# Nanobody mutations against a Dabb family protein

The target is a Dabb family protein from the Terrabacteria group.

Target sequence: MIRHVSIFTLKDGADLRQITRHLDEVRDRVPGPMMSSYGADLGLRVGNGGFATCFDFADEAAYRAWDTHPEHERIRREKIQPLLAGVQRCQFRVG

Starting nanobody, numbered sequentially along its chain: QVQLVESGGGVVQPGRSLRLSCAASGFTDDFYPLGWYRQAPGKQRELVARIVSGEGTTNYADSVKGRFTISRDNSKNTMYLQMNSLKPEDTAVYYCAALEQLRHGVWKWHWGQGTQVTVSS

Co-folded model of the target and the binder:
């Protein structure tokens, strides 16, 4: 199993509800994950990112199909990226 | 455990109709998001139709609007996809899917095994 994690740095004034709605659209339109989770940072340490995602995939092929899905690319480019100042990503093996 | 079992697939001529069924069991709530997805040979799996609420707000892929109708019979825990005016490009494996909210912000996908629909002369 592969776990994909992203940490979003938000532009000033970005609306967390908009980001959540756009991720809900990706969740609903783009198959691939076995498990999907995302949410706003809790502020438990100084220097944290603003929003995180965590998606589990059966294998690398499932991740790549999800990542390159035309609907995912469209939503990411047109709706999510305009709200972000930056993104960090990590994919690692789980269990 | 949530289980989804599709049925109703087959081989039909263009212009004909098929009705797919998705029998669902193991729900912990009366409402559970259900939808139909399809995967044609060499293509990625795509959303076909989705029913969003207990009152049946629906979404359709542009390619099937006006031809396909999703519905739900709550008394039988069964979701249907009525496919009219079938075209060769509708040929695919059709999957029933449910999205279980385990807790706030955490969702688990459930999939059926798929049913083959082939539209050919």
């Amino acid at each position: 199993m592969i776990r994909h994690v992203s940490i979003f740095t938000l532009k000033d004034g970005a609306d967390l509800r908009q980001i959540t709605r756009h991720l809900d659209e990706v969740r609903d339109r783009v198959p691939g994950p076995m498990m999907s989770s995302y949410g706003a940072d809790l502020g438990l340490r100084v220097g944290n990112g603003g929003f995180a995602t965590c998606f589990d995939f059966a294998d690398e092929a499932a991740y790549r199909a999800w990542d390159t899905h035309p609907e995912h690319e469209r939503i990411r480019r047109e709706k999510i990226q305009p709200l972000l100042a930056g993104v960090q990503r990590c994919q690692f093996r789980v269990g | 455990q949530v289980q989804l079992v599709e049925s109703g697939g087959g081989v039909v001529q263009p212009g004909r109709s098929l009705r797919l069924s998705c029998a669902a069991s193991g729900f912990t709530d009366d409402f559970y998001p259900l939808g139909w997805y399809r995967q044609a040979p060499g293509k990625q799996r795509e959303l076909v139709a989705r029913i969003v609420s207990g009152e049946g707000t629906t979404n359709y892929a542009d390619s099937v609007k006006g031809r396909f109708t999703i519905s739900r019979d709550n008394s039988k825990n069964t979701m249907y996809l009525q496919m009219n005016s079938l075209k060769p490009e509708d040929t695919a494996v059709y999957y029933c899917a449910a999205l279980e909210q385990l807790r706030h912000g955490v969702w688990k996908w459930h999939w059926g095994q798929g049913t083959q629909v082939t539209v050919s002369s």

All structures and outcomes here are computed from predictions of the binding interface rather than measured.

## Trial 1: L99K

The binder's L99, in CDR3, rests against target R27. What happens when it becomes lysine?

The mutation is predicted to diminish binding sharply. No reliable bound arrangement emerges, possibly because the added positive charge repels that arginine. The starting sequence remains the working design.

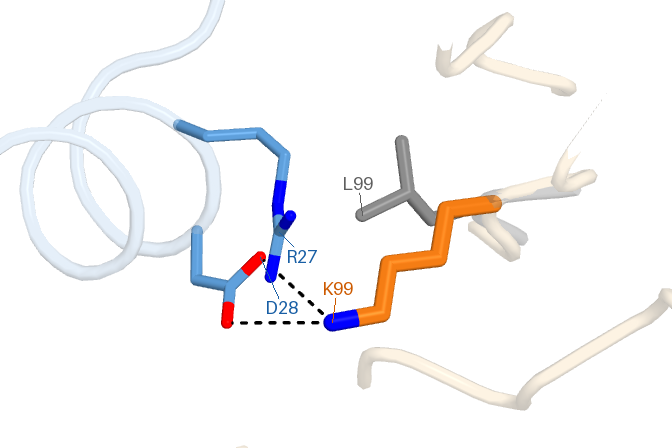
L99K beside target R27 and D28, with the old side chain gray, the new one orange and target residues blue. These views use one predicted model apiece and draw its polar contacts as dashes; the discussion ignores those that don't recur across predictions.

## Trial 2: R50Y/G105N

In the binder, R50 of CDR2 forms a salt bridge with target D28, and G105 of CDR3 shares a backbone hydrogen bond with target Y38. How does R50Y/G105N fare?

The pair is predicted to boost binding greatly and enters the working design. Y50 lies against target D28 without a salt bridge, the N105 backbone bonds to target S37, and binder V106 loses contact with that serine. Either mutation, or both, could drive the gain.

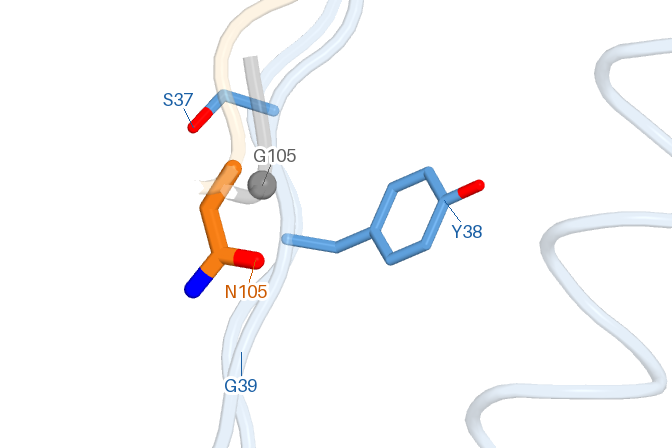
G105N with target S37, Y38 and G39.

## Trial 3: N105S

The backbone of binder N105 hydrogen-bonds to target S37. What does a shorter polar residue, serine, do here?

Predicted binding diminishes, so N105 stays. S105 bonds to the backbone of target Y38, and binder V106 again touches target S37. This resembles the starting arrangement, which may be the less favorable one.

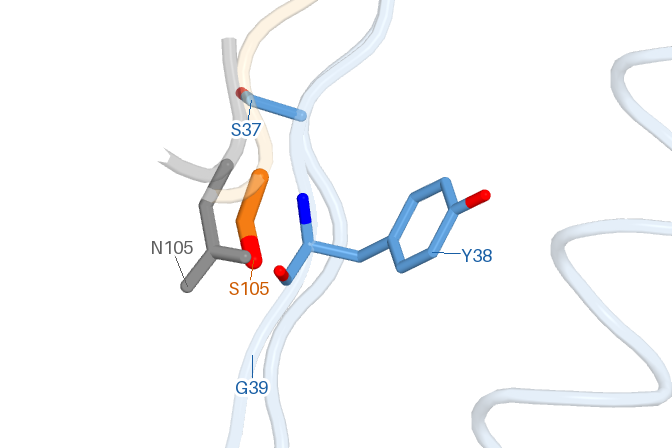
N105S with target S37, Y38 and G39.

## Trial 4: W107T

Binder W107, in CDR3, nestles against target R27, S36 and Y38, and pairs its backbone with that of S36. What follows from W107T?

A steep drop in binding is predicted. Threonine keeps the backbone bond but packs only against target R27, while binder N105 switches its backbone bond from target S37 to Y38. The small side chain probably cannot cover the same surface.

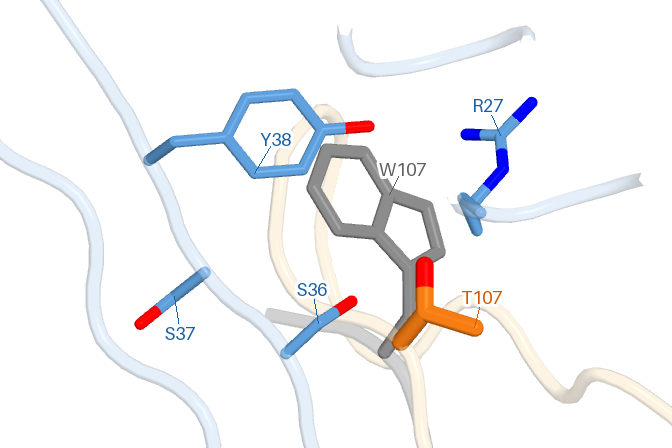
W107T with target R27, S36, S37 and Y38.

## Trial 5: P33L

The binder's P33, in CDR1, has no consistent contact with the target. How does leucine compare?

P33L is predicted to boost binding and is carried forward. L33 reaches target D28, and binder N59 gains a hydrogen bond to target R29, although binder W109 loses contact with target R27. Leucine plausibly fills space that proline leaves empty.

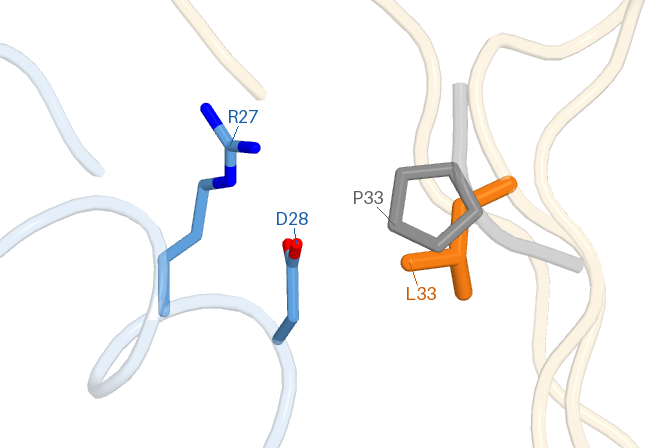
Binder P33L with target R27 and D28.

## Trial 6: L102D/K108S

Two CDR3 residues meet target M35: L102 grazes it and K108 lies against it. What is the effect of L102D/K108S?

Together they are predicted to diminish binding severely, and the binder's placement becomes uncertain. Two short polar side chains may be poor partners for a nonpolar methionine, though their effects cannot be separated.

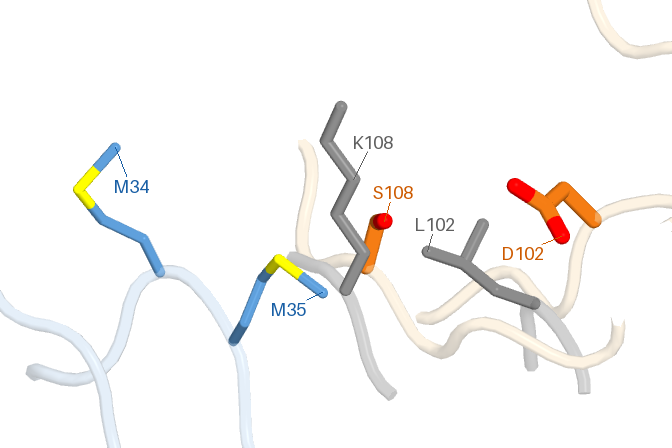
L102D/K108S laid onto the earlier design's pose, with target M34 and M35.

## Trial 7: Y32T

Binder Y32, in CDR1, only brushes target R27 and D28. What if threonine takes its place?

The prediction is a boost in binding, and T32 joins the working design. It makes only faint contact with target R27. Elsewhere, binder N105 and W107 gain packing against target Y38, and N105 hydrogen-bonds to its backbone. The benefit may be indirect, with the smaller residue letting CDR3 settle.

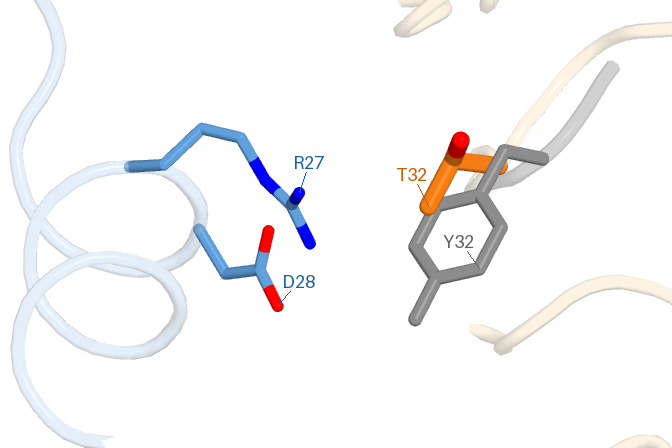
Y32T with target R27 and D28.

## Trial 8: N105Y

Binder N105 now bonds to target S37 and Y38 and also packs against the latter. How does an aromatic ring do at this position?

N105Y is predicted to diminish binding. Tyrosine touches target T20 and Y38 and keeps the S37 bond, but loses the bond to the Y38 backbone. Extra reach apparently does not compensate for that polar contact.

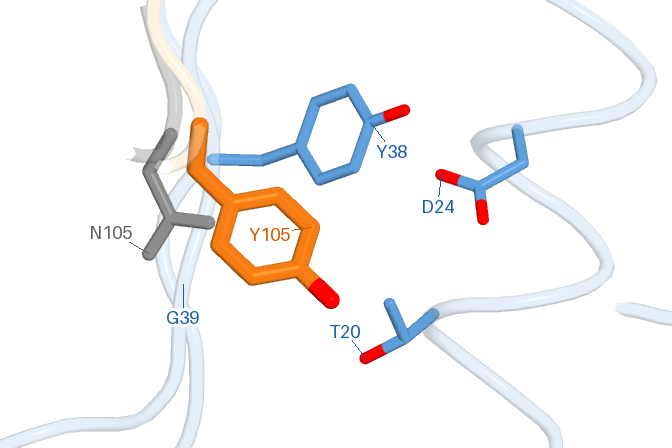
N105Y with target T20, D24, Y38 and G39.

## Trial 9: W107F/W109R

In CDR3, W107 spans target R27, S36 and Y38, while W109 pairs backbones with target M34. What comes of W107F/W109R?

Predicted binding falls heavily. Both backbone bonds survive and R109 adds a bond to the backbone of target R27, but F107 packs only against that arginine. The smaller ring, the added charge or both may be responsible.

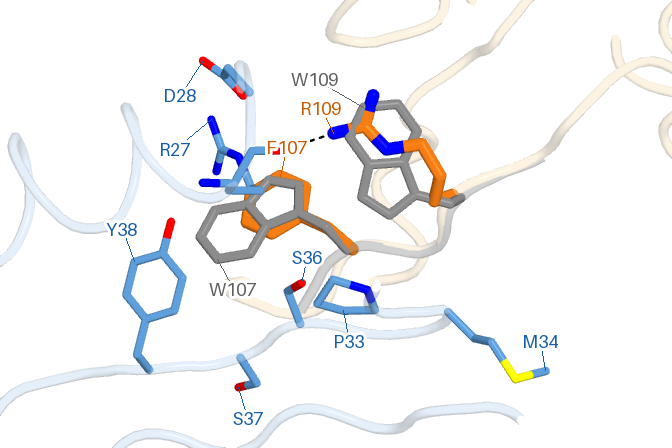
W107F/W109R with target R27, M34, S36, Y38 and their neighbors.

## Trial 10: N105S/W109R

Binder N105 engages target S37 and Y38, and binder W109 bonds to target M34. What does N105S/W109R do?

This combination is expected to diminish binding. R109 again bonds to the backbone of target R27, but S105 loses both contacts with target Y38, and framework Q44 loses a hydrogen bond to target T68. The milder loss than in trial 9 hints that W107F is costly there.

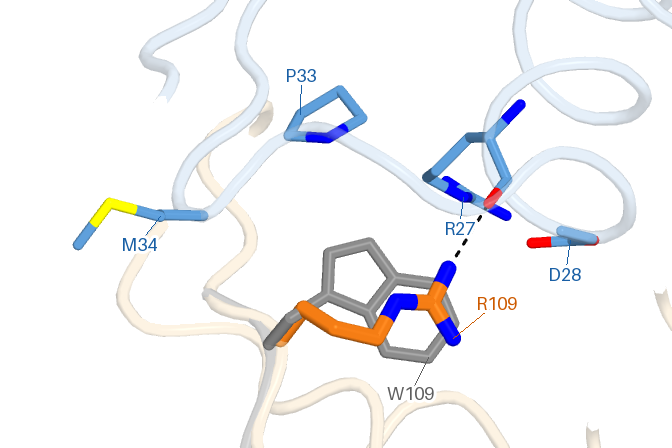
W109R with target R27, D28, P33 and M34.

## Trial 11: L33K/Y50R

Binder L33 and Y50 both lean on the target's acidic D28. What happens if both become positively charged?

The mutations are predicted to diminish binding greatly. R50 restores the salt bridge, but K33 sits near the like charge of target R27, and binder N105 stops packing against target Y38. Repulsion may outweigh the new attraction, although neither mutation is isolated.

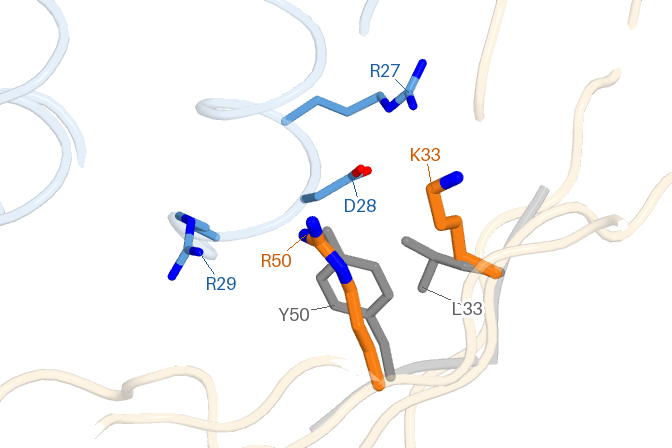
L33K/Y50R with target R27, D28 and R29.

## Trial 12: W107S

The rings of binder W107 cover target R27, S36 and Y38. How does serine fare in their place?

A large loss of binding is predicted. S107 holds only the backbone bond to target S36, and binder N105 loses both contacts with target Y38. Tryptophan may therefore also steady the nearby loop.

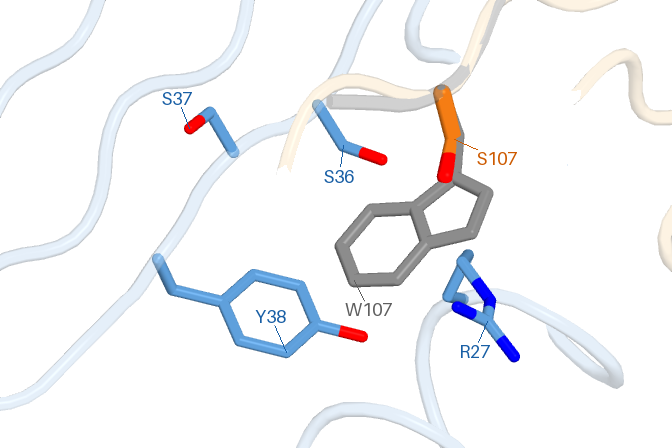
W107S with target R27, S36, S37 and Y38.

## Trial 13: Y50V/N105V

Binder Y50 contacts target D28, and binder N105 contacts target S37 and Y38. What does valine at both positions bring?

Modelled binding diminishes sharply. V50 has no lasting target contact, V105 keeps only its backbone bond to target S37, and framework Q44 loses its bonds to target A65 and T68. Valine is probably too short at 50, and its side chain cannot hydrogen-bond at 105.

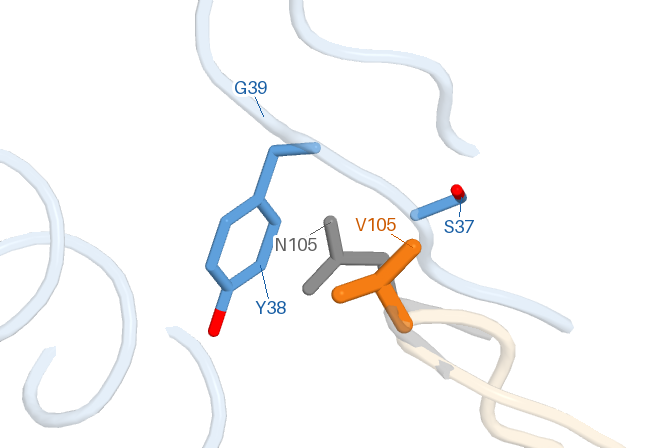
N105V with target S37, Y38 and G39.

## Trial 14: L102M/W109Q

Binder L102 sits against target M35, and binder W109 bonds to the backbone of target M34. How does L102M/W109Q compare?

It is predicted to diminish binding strongly. Both contacts persist, but others shift: binder L34 replaces L33 against target D28, and framework Y37 and Q44 lose contacts with target P31 and T68, respectively. The binder may be seated differently.

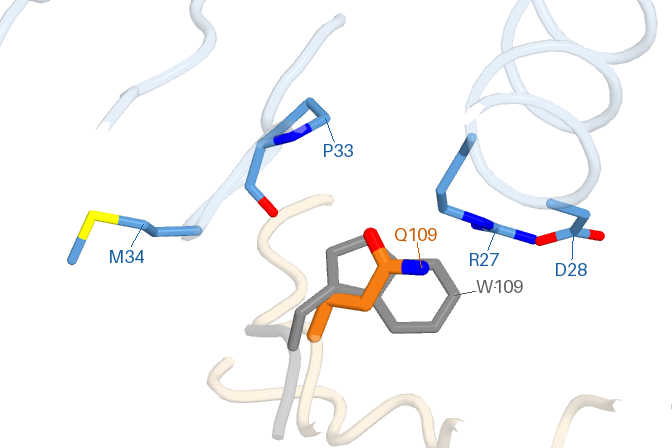
W109Q with target R27, D28, P33 and M34.

## Trial 15: N105F/W107E

Binder N105 and W107 both touch target Y38, and the tryptophan also covers target R27 and S36. What results from N105F/W107E?

Binding is predicted to fall steeply. E107 forms a salt bridge with target R27, and the backbone bonds to target S36 and S37 remain, but neither new residue contacts target Y38. A charge pair seems a poor substitute for broad packing.

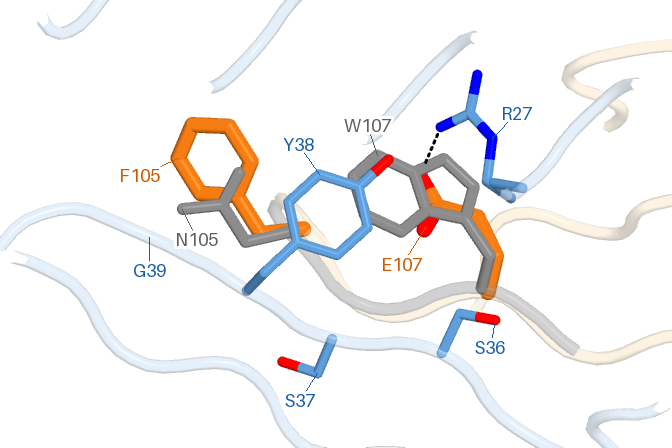
N105F/W107E with target R27, S36, S37, Y38 and G39.

## Trial 16: W109Q

Binder W109's only steady contact is its backbone bond to target M34. What does glutamine do on its own?

W109Q diminishes predicted binding. The bond remains, but binder Q44 loses its bond to target T68 and binder N105 its packing against target Y38, suggesting an indirect role for tryptophan. The larger loss in trial 14 implies that L102M adds harm there.

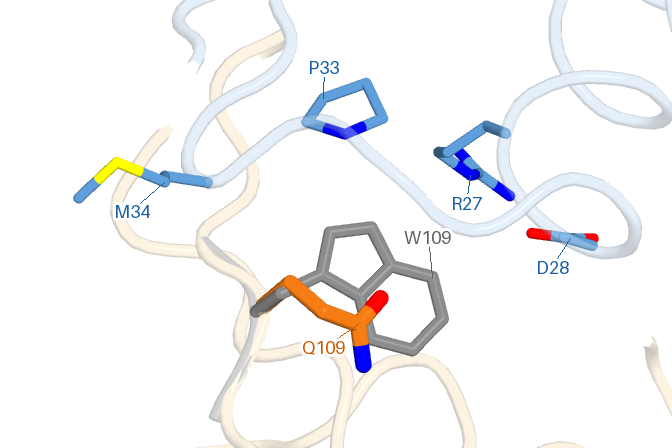
W109Q with target R27, D28, P33 and M34.

## Trial 17: N105Y/K108I

Binder N105 meets target S37 and Y38, while binder K108 lies along target M35. Where does N105Y/K108I lead?

The pair is predicted to diminish binding. Binder I108 and V106 both contact target M35, but Y105 retains only its backbone bond to target S37. Since N105Y alone also does worse, isoleucine's own effect is unclear.

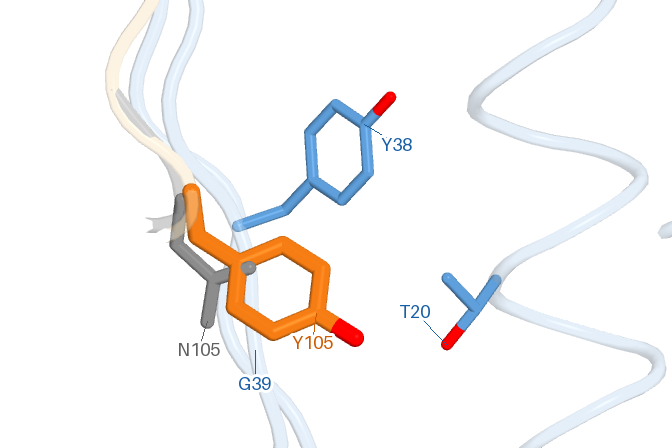
N105Y with target T20, Y38 and G39.

## Trial 18: W107A

Binder W107 bridges target R27, S36 and Y38. What happens when its side chain is trimmed to a methyl group?

Predicted binding drops sharply. Alanine preserves the backbone bond to target S36 but none of the packing, suggesting that this position's value lies largely in its side chain.

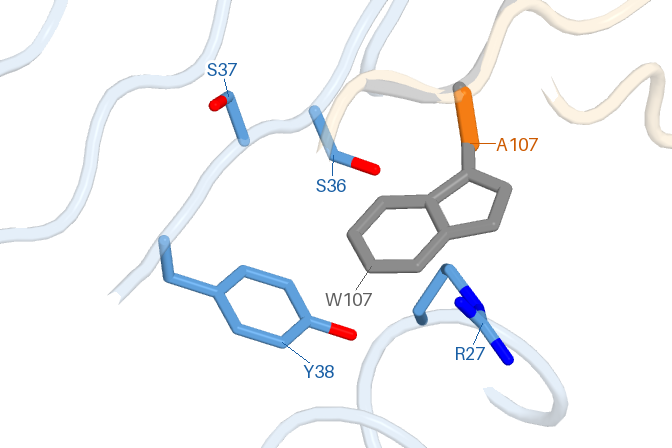
W107A with target R27, S36, S37 and Y38.

## Trial 19: L33H/N105A

Binder L33 touches target D28, and binder N105 bonds to target S37 and Y38. What is the outcome of L33H/N105A?

These mutations are predicted to diminish binding. H33 keeps the packing and adds a hydrogen bond to target D28, while A105 loses hold of target Y38. That loss may outweigh the new bond, but histidine could also carry a cost.

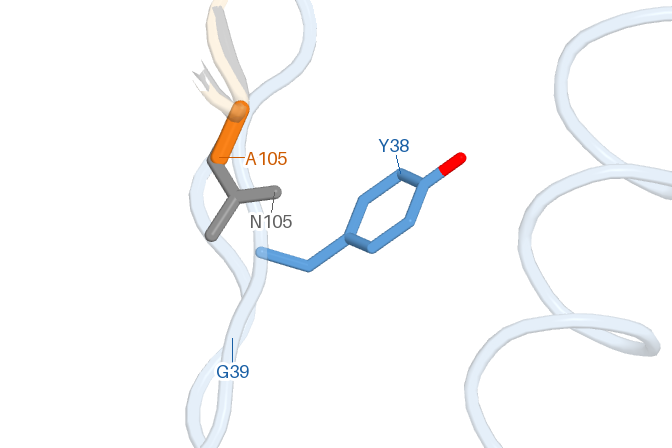
N105A with target Y38 and G39.

## What this target wants from a binder

The best design is the working design from trial 7, Y32T/P33L/R50Y/G105N. It is predicted to bind far better than the start, with a confidently modelled interface.

Final sequence: QVQLVESGGGVVQPGRSLRLSCAASGFTDDFTLLGWYRQAPGKQRELVAYIVSGEGTTNYADSVKGRFTISRDNSKNTMYLQMNSLKPEDTAVYYCAALEQLRHNVWKWHWGQGTQVTVSS

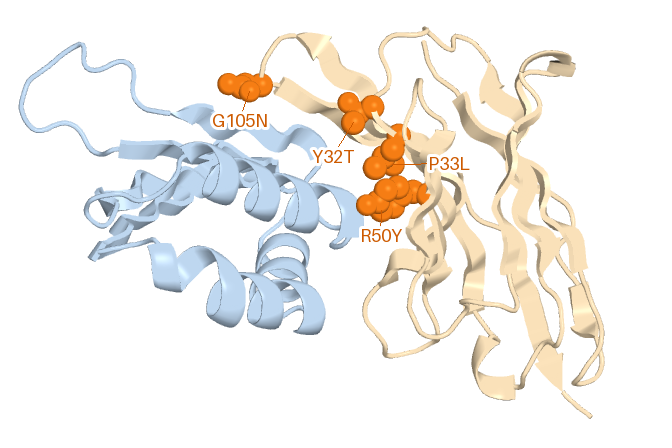
The final complex, with the target pale blue, the binder pale orange and side chains that differ from the start as orange spheres.

The predictions favor a CDR3 that hydrogen-bonds along the target strand from M34 to Y38 and covers it with side chains. Tryptophan at binder position 107 is the clearest preference, since every replacement tried comes with a large predicted loss. Asparagine is preferred at 105, where it can bond to the target backbone, and tryptophan at 109, for reasons the contacts do not fully explain. Binder L102 and K108 offer hydrocarbon surface to target M35.

Around the target's helical R27 and D28, the predictions favor uncharged packing from binder L99, L33 and Y50, with a small threonine at 32. The framework adds Y37, R45 and W111 against target P31, L47 against target R29, and Q44 against target A65, T68 and H69, though none of these positions is varied.

The predictions argue against shrinking either CDR3 tryptophan, placing lysine near target R27, or facing target M35 with a pair of short polar residues. Variants that gain a salt bridge while giving up packing also fare poorly.